# Side-chain swaps in a minibinder against integration host factor

The surface covered by the binder, on integration host factor from an Actinomycetota bacterium, ran along helices and onto neighbouring strands. It had a nonpolar centre rich in phenylalanine, with a helix end and loop on one side and an acidic rim on the other. The 89-residue minibinder met it with two helices and an N-terminal loop.

Target sequence: MNRVELVEDLSQKMGVDKSVADKFLNAFADVIVETAQERQPIQVSGFFSLTPKHRNARTGRNPKTGEKLDIPAKWVINFSLSKNLIAKIN

Starting binder: SNRMSEAQMREDVPVFAEVYRGIMGKAGQGSPARVLFLLSLLVALIDRLEHLIAKRGTMPEALERIKTLRAEAKAEEDRWAAIVARENQ

Predicted complex (target, then binder):
Amino acid sequence: MNRVELVEDLSQKMGVDKSVADKFLNAFADVIVETAQERQPIQVSGFFSLTPKHRNARTGRNPKTGEKLDIPAKWVINFSLSKNLIAKIN
Amino acid sequence: SNRMSEAQMREDVPVFAEVYRGIMGKAGQGSPARVLFLLSLLVALIDRLEHLIAKRGTMPEALERIKTLRAEAKAEEDRWAAIVARENQ
């Protein structure tokens, strides 16, 4: 499914024009990025959660060459689907 | 900074309001579970946008509008949650 197909599906399900559904996706992305920059989670009951997680700096090795690798500390986002939706796909 | 602009925040409020009205306009035609799902997503996004608007402290009209929308959408989410709960018994 691509963005065009998603916008068409959301437009029908939400009862809005496709232009509004497209703007909704942009607003959704804006909220995700800004909230993650505040290091705050987004929790949508019955759907998903997005949780910022800090990964410590560490040293590893390239398994092919054995060369030492410095892996810097960084922030990532952990996605978790709700139990309700997981149950529905099993 | 690379922060979301105030213009973007102001534009997002009426978008969420229009989505809310769309969901409510179709509520009697679809499954209660779908209505609840869409409302729950929307309420979570409205809550986050309200927080972001409030944090800037420069958009009192947008803040009032998003607070009103949040209150209405949350009330409907609670109502539809009760409907879905009855259907699951």

Nothing was tested at the bench; all structures and effects on binding were computed. Each mutant carried one swap and was compared with the current lead, the best design up to that point.

## The edges of the site

The first swap, L38V, shortened a helix 2 leucine that only grazed target K13 and M14. The modelled interface deteriorated, and the starting design remained the lead. Valine found no steady partner, and binder I23 stopped packing against target M14, so the leucine may have supported this edge indirectly.

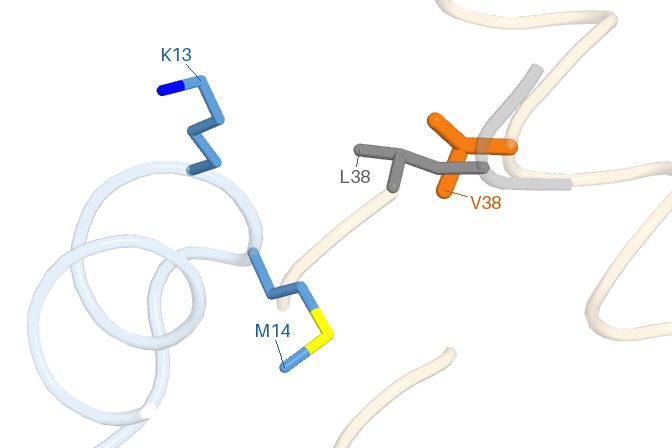
L38V near target K13 and M14, with the old side chain gray, the new one orange and target residues blue. The close-ups each come from a single predicted structure, whose polar contacts are dashed; the text goes by what most predictions agree on, which may be fewer bonds.

F37M replaced a helix 2 ring that rested against target F47 and L85. The modelled interface improved, and this mutant became the current lead. Methionine kept both partners, although binder V19 lost contact with target M14. A flexible chain may have fitted better than a ring, but the contacts alone did not explain the gain.

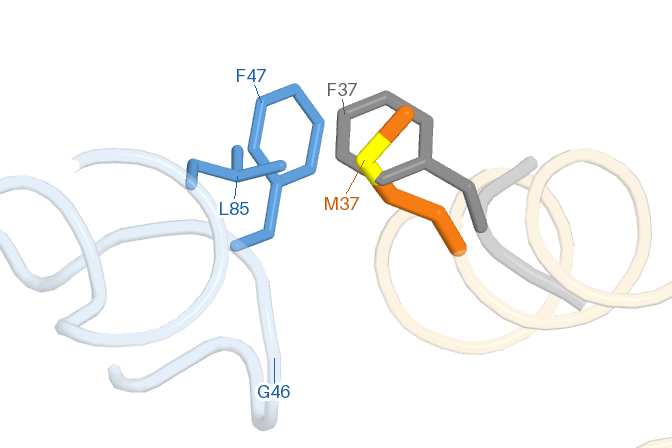
F37M with target G46, F47 and L85.

In the binder's loop, R3E reversed the charge of an arginine that formed a salt bridge with target E34. Predicted binding hardly moved, and the swap was dropped. Glutamate only brushed that residue, suggesting that the bridge had contributed little.

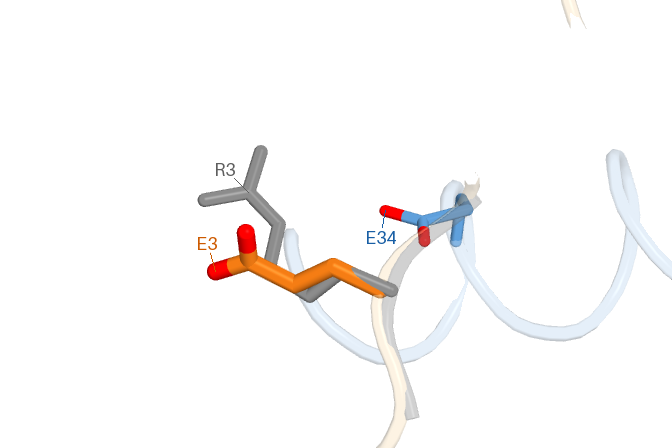
R3E beside target E34.

K26I removed a helix 1 lysine that hydrogen-bonded to the backbone of target Q12 and lay against target G15. The mutant was level with the current lead, which stayed. Isoleucine packed against target M14 and G15, perhaps offsetting the lost bond.

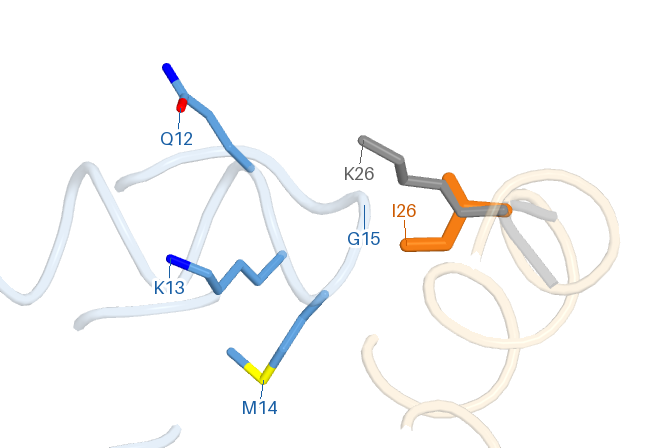
K26I with target Q12, K13, M14 and G15.

R3Q put a neutral amide in place of the arginine paired with target E34. It was expected neither to help nor to hurt, and was not kept. Glutamine touched the same residue without a salt bridge, again implying that the charge was dispensable.

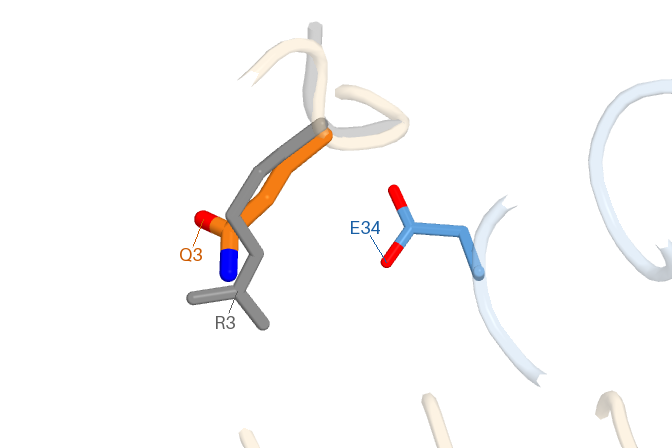
R3Q beside target E34.

## The nonpolar centre and its borders

L45F enlarged a helix 2 leucine seated among target F24, F28 and V31. The swap was expected to hurt, so leucine stayed. The ring kept target F28 and V31 and reached I32 and I42, but both it and binder L41 lost target F24. The extra bulk probably shifted the central packing.

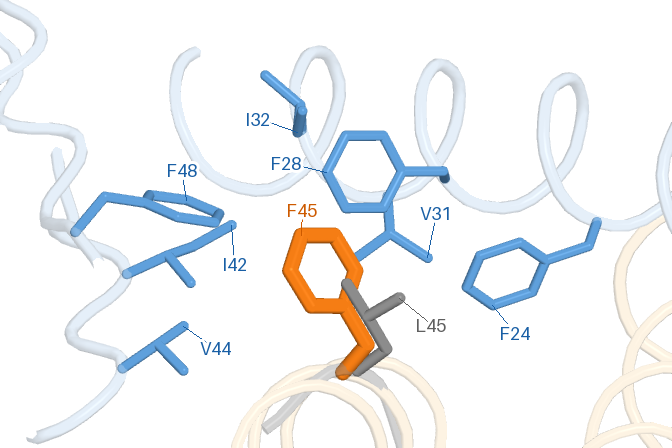
L45F among target F24, F28, V31, I32, I42, V44 and F48.

I23N altered a helix 1 residue that met target M14 through packing and a backbone-to-backbone hydrogen bond. The modelled interface held steady, and the lead was unchanged. Asparagine lost the packing but kept the bond, which needs no particular side chain. A new contact between binder K26 and target K13 may also have compensated.

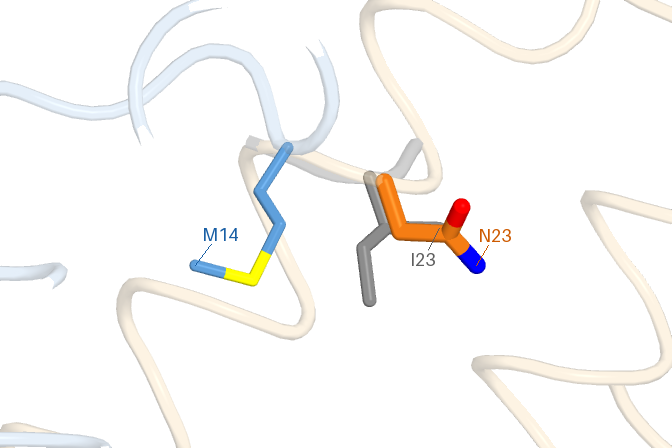
I23N beside target M14.

R48Y exchanged a helix 2 arginine that lay across target V31 and T35, hydrogen-bonded to T35 and formed a salt bridge with target E38. The modelled interface deteriorated, and arginine was retained. Tyrosine touched target V31, E34 and T35 and hydrogen-bonded to E38, apparently a poor substitute for the charge pair and the bond to threonine.

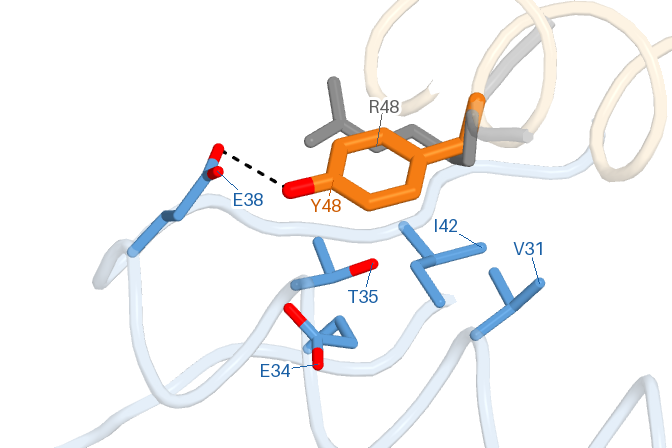
R48Y with target V31, E34, T35, E38 and I42.

L45K placed lysine where leucine had contacted target F24, F28 and V31. This was expected to hurt severely and was discarded. The binder could no longer be placed with confidence, plausibly because burying a charge among nonpolar groups strips away its water without supplying a partner.

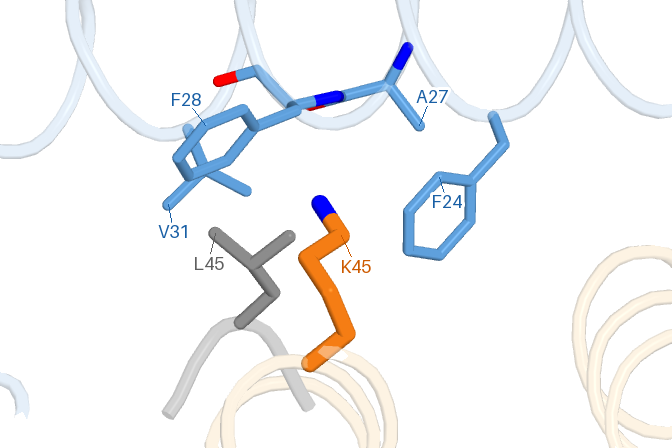
L45K with target F24, A27, F28 and V31.

One helical turn away, L41R replaced a leucine surrounded by target F24, F28, V44, F47 and F48. The modelled interface deteriorated sharply, and the current lead stood. Arginine kept only target F47, while binder M37 lost both its partners. New packing by binder V19, A44 and K55 did not compensate for what was probably another charge mismatched with a hydrophobic surface.

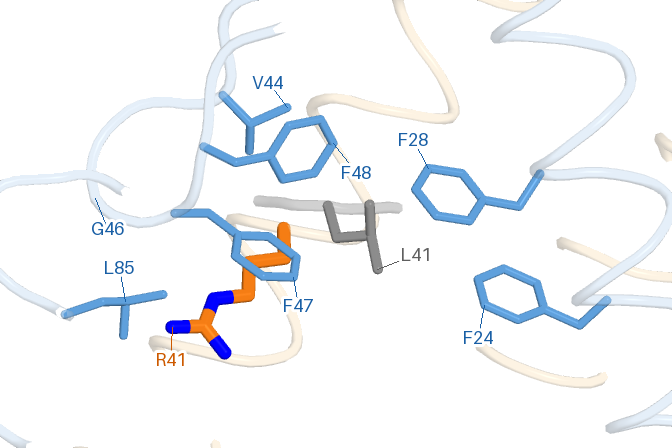
L41R among target F24, F28, V44, G46, F47, F48 and L85.

## Helix 1 and the acidic rim

D12Y changed a helix 1 aspartate that touched target A27 and sat near the like charge of target D30. The swap was expected to help and was carried forward alongside F37M. Tyrosine packed against both residues and hydrogen-bonded to target D30. Binder M4 also gained contact with target V31, and binder R56 formed a salt bridge with target E34. Relief of repulsion and the added contacts may both have contributed.

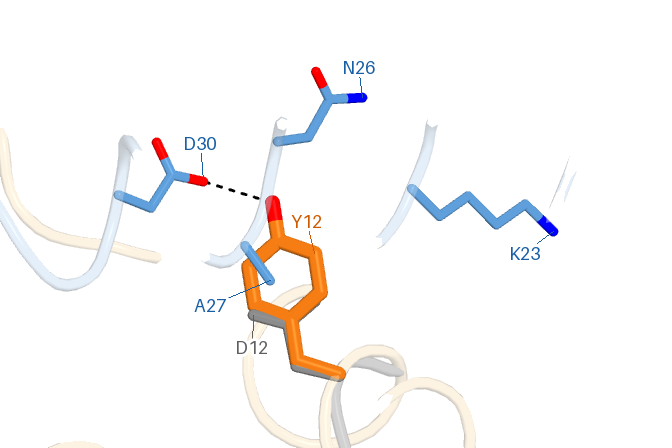
D12Y with target K23, N26, A27 and D30.

M9F put a ring in place of a helix 1 methionine that skimmed target E34. Predicted binding was much the same, and methionine stayed. Phenylalanine made no lasting target contact, and a new hydrogen bond between binder Q8 and target D30 seemed to add little.

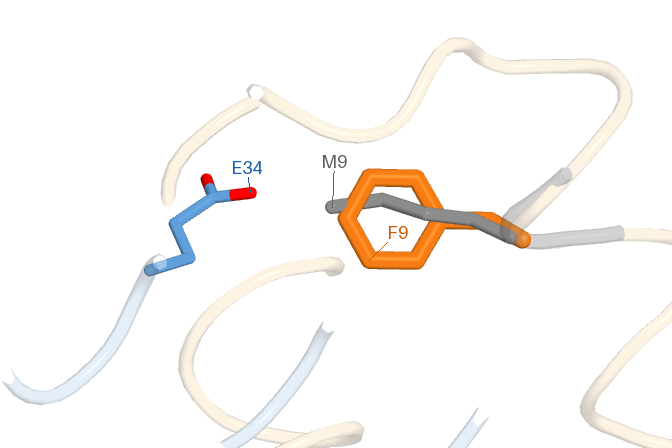
M9F near target E34.

R21E reversed a helix 1 charge that had no regular partner on the target. The modelled interface was essentially unaffected, and the swap was set aside. Glutamate found no partner either, as would be expected outside the contact surface.

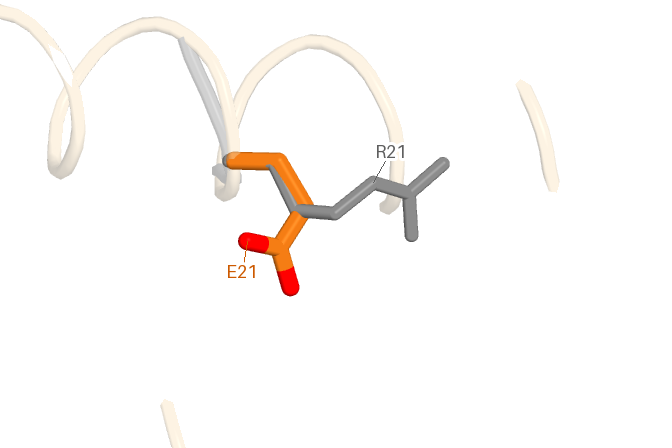
R21E, with no target residue near enough to be drawn.

R48Y was then made in the lead containing Y12, where arginine still engaged target V31, T35 and E38. Once more it was expected to hurt and was rejected. This time tyrosine lay against target T35 and I42 and hydrogen-bonded to the backbone of target P41 and Q43. Both placements sacrificed the salt bridge and the bond to target T35, the likely common cost.

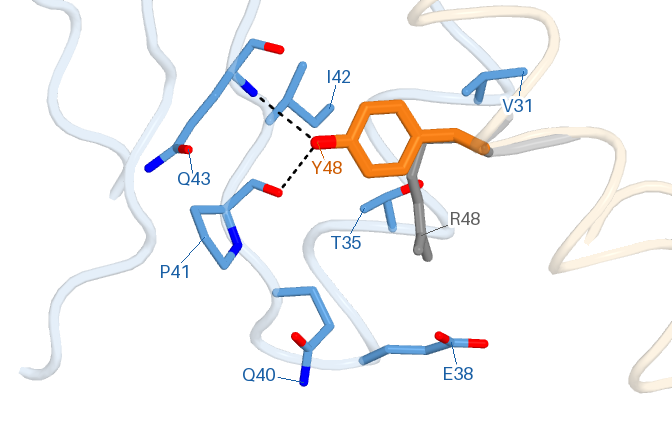
R48Y with target V31, T35, E38, Q40, P41, I42 and Q43.

Q8K added a positive charge on helix 1, where glutamine had only just reached target D30. The mutant matched the current lead without replacing it. Lysine formed a salt bridge with that aspartate and binder Y12 reached target N26, but binder R3 and M4 lost their packing against target E34, possibly cancelling the gains.

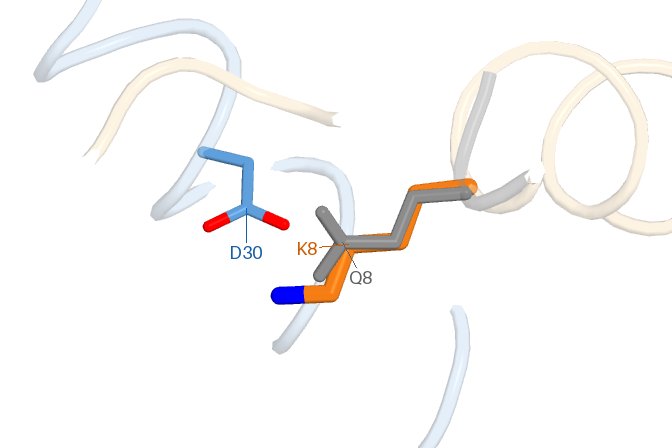
Q8K beside target D30.

## Along helix 2

L41M substituted methionine for the leucine lodged among target F24, F28, V44, F47 and F48. The modelled interface neither improved nor deteriorated appreciably, and leucine was kept. Methionine held target F24, F47 and F48. Set against L41R, this suggested that nonpolar character mattered more here than exact shape.

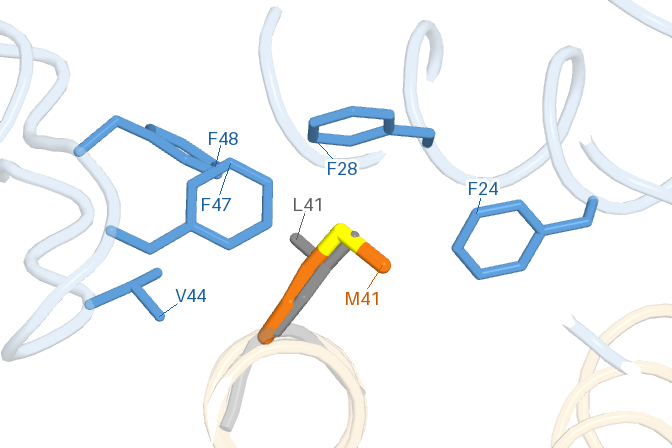
L41M among target F24, F28, V44, F47 and F48.

R34E reversed the charge of a binder arginine in marginal contact with target K13. No real change in binding was predicted, and the lead stood. The glutamate remained equally marginal, perhaps too loosely placed to profit from the opposite charge.

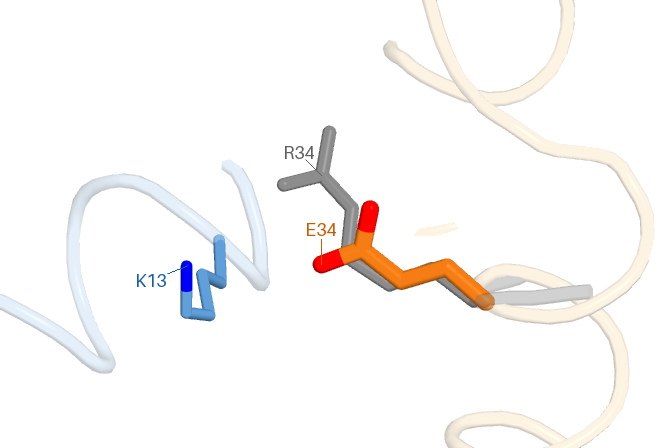
R34E near target K13.

R34T shortened the same arginine at the fringe of target K13. This swap was also neutral in the model and was not adopted. Threonine had no steady target contact, so the position appeared to contribute little.

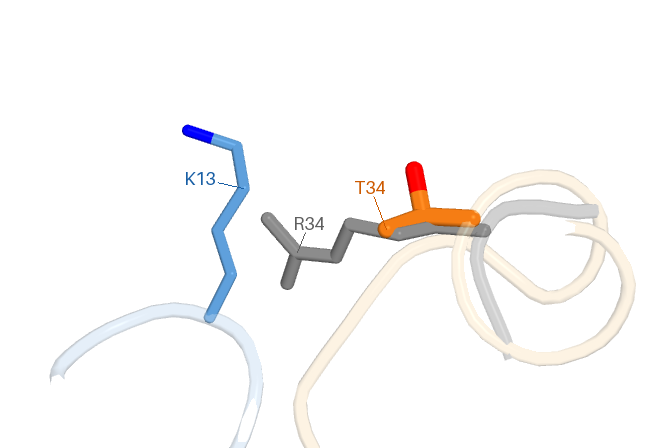
R34T near target K13.

## The interface as a whole

The best design combined F37M and D12Y. Its interface was modelled with confidence and was greatly improved over that of the starting binder.

Final binder: SNRMSEAQMREYVPVFAEVYRGIMGKAGQGSPARVLMLLSLLVALIDRLEHLIAKRGTMPEALERIKTLRAEAKAEEDRWAAIVARENQ

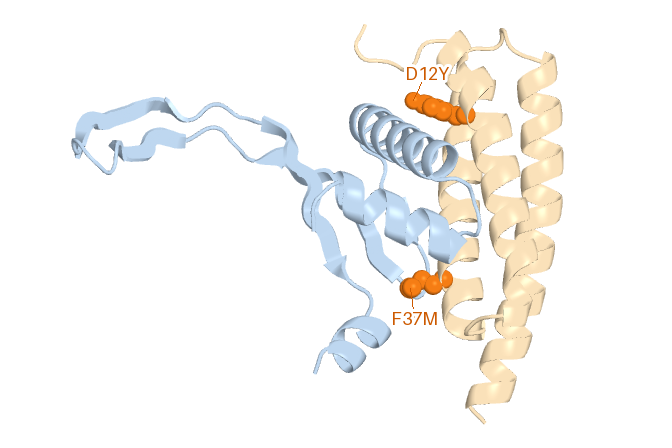
The final complex, with the target pale blue, the binder pale orange and the side chains that differ from the start as orange spheres.

The predictions favoured a nonpolar face on helix 2 against the target's phenylalanines. Binder position 41 accepted leucine or methionine, position 45 preferred leucine to phenylalanine, and position 37 did better with methionine than with the ring. Binder V15, F16 and V19 also covered target F24, although they were never varied.

At the acidic rim, the predictions favoured arginine at binder position 48, bonded to target T35 and E38, and tyrosine over aspartate at position 12, beside target D30. Binder positions 3, 8, 9, 21, 23, 26 and 34 tolerated the swaps tried without benefit. The changes to avoid, by the same predictions, were valine at 38, an aromatic ring at 45 or 48 and, above all, a positive charge at 41 or 45.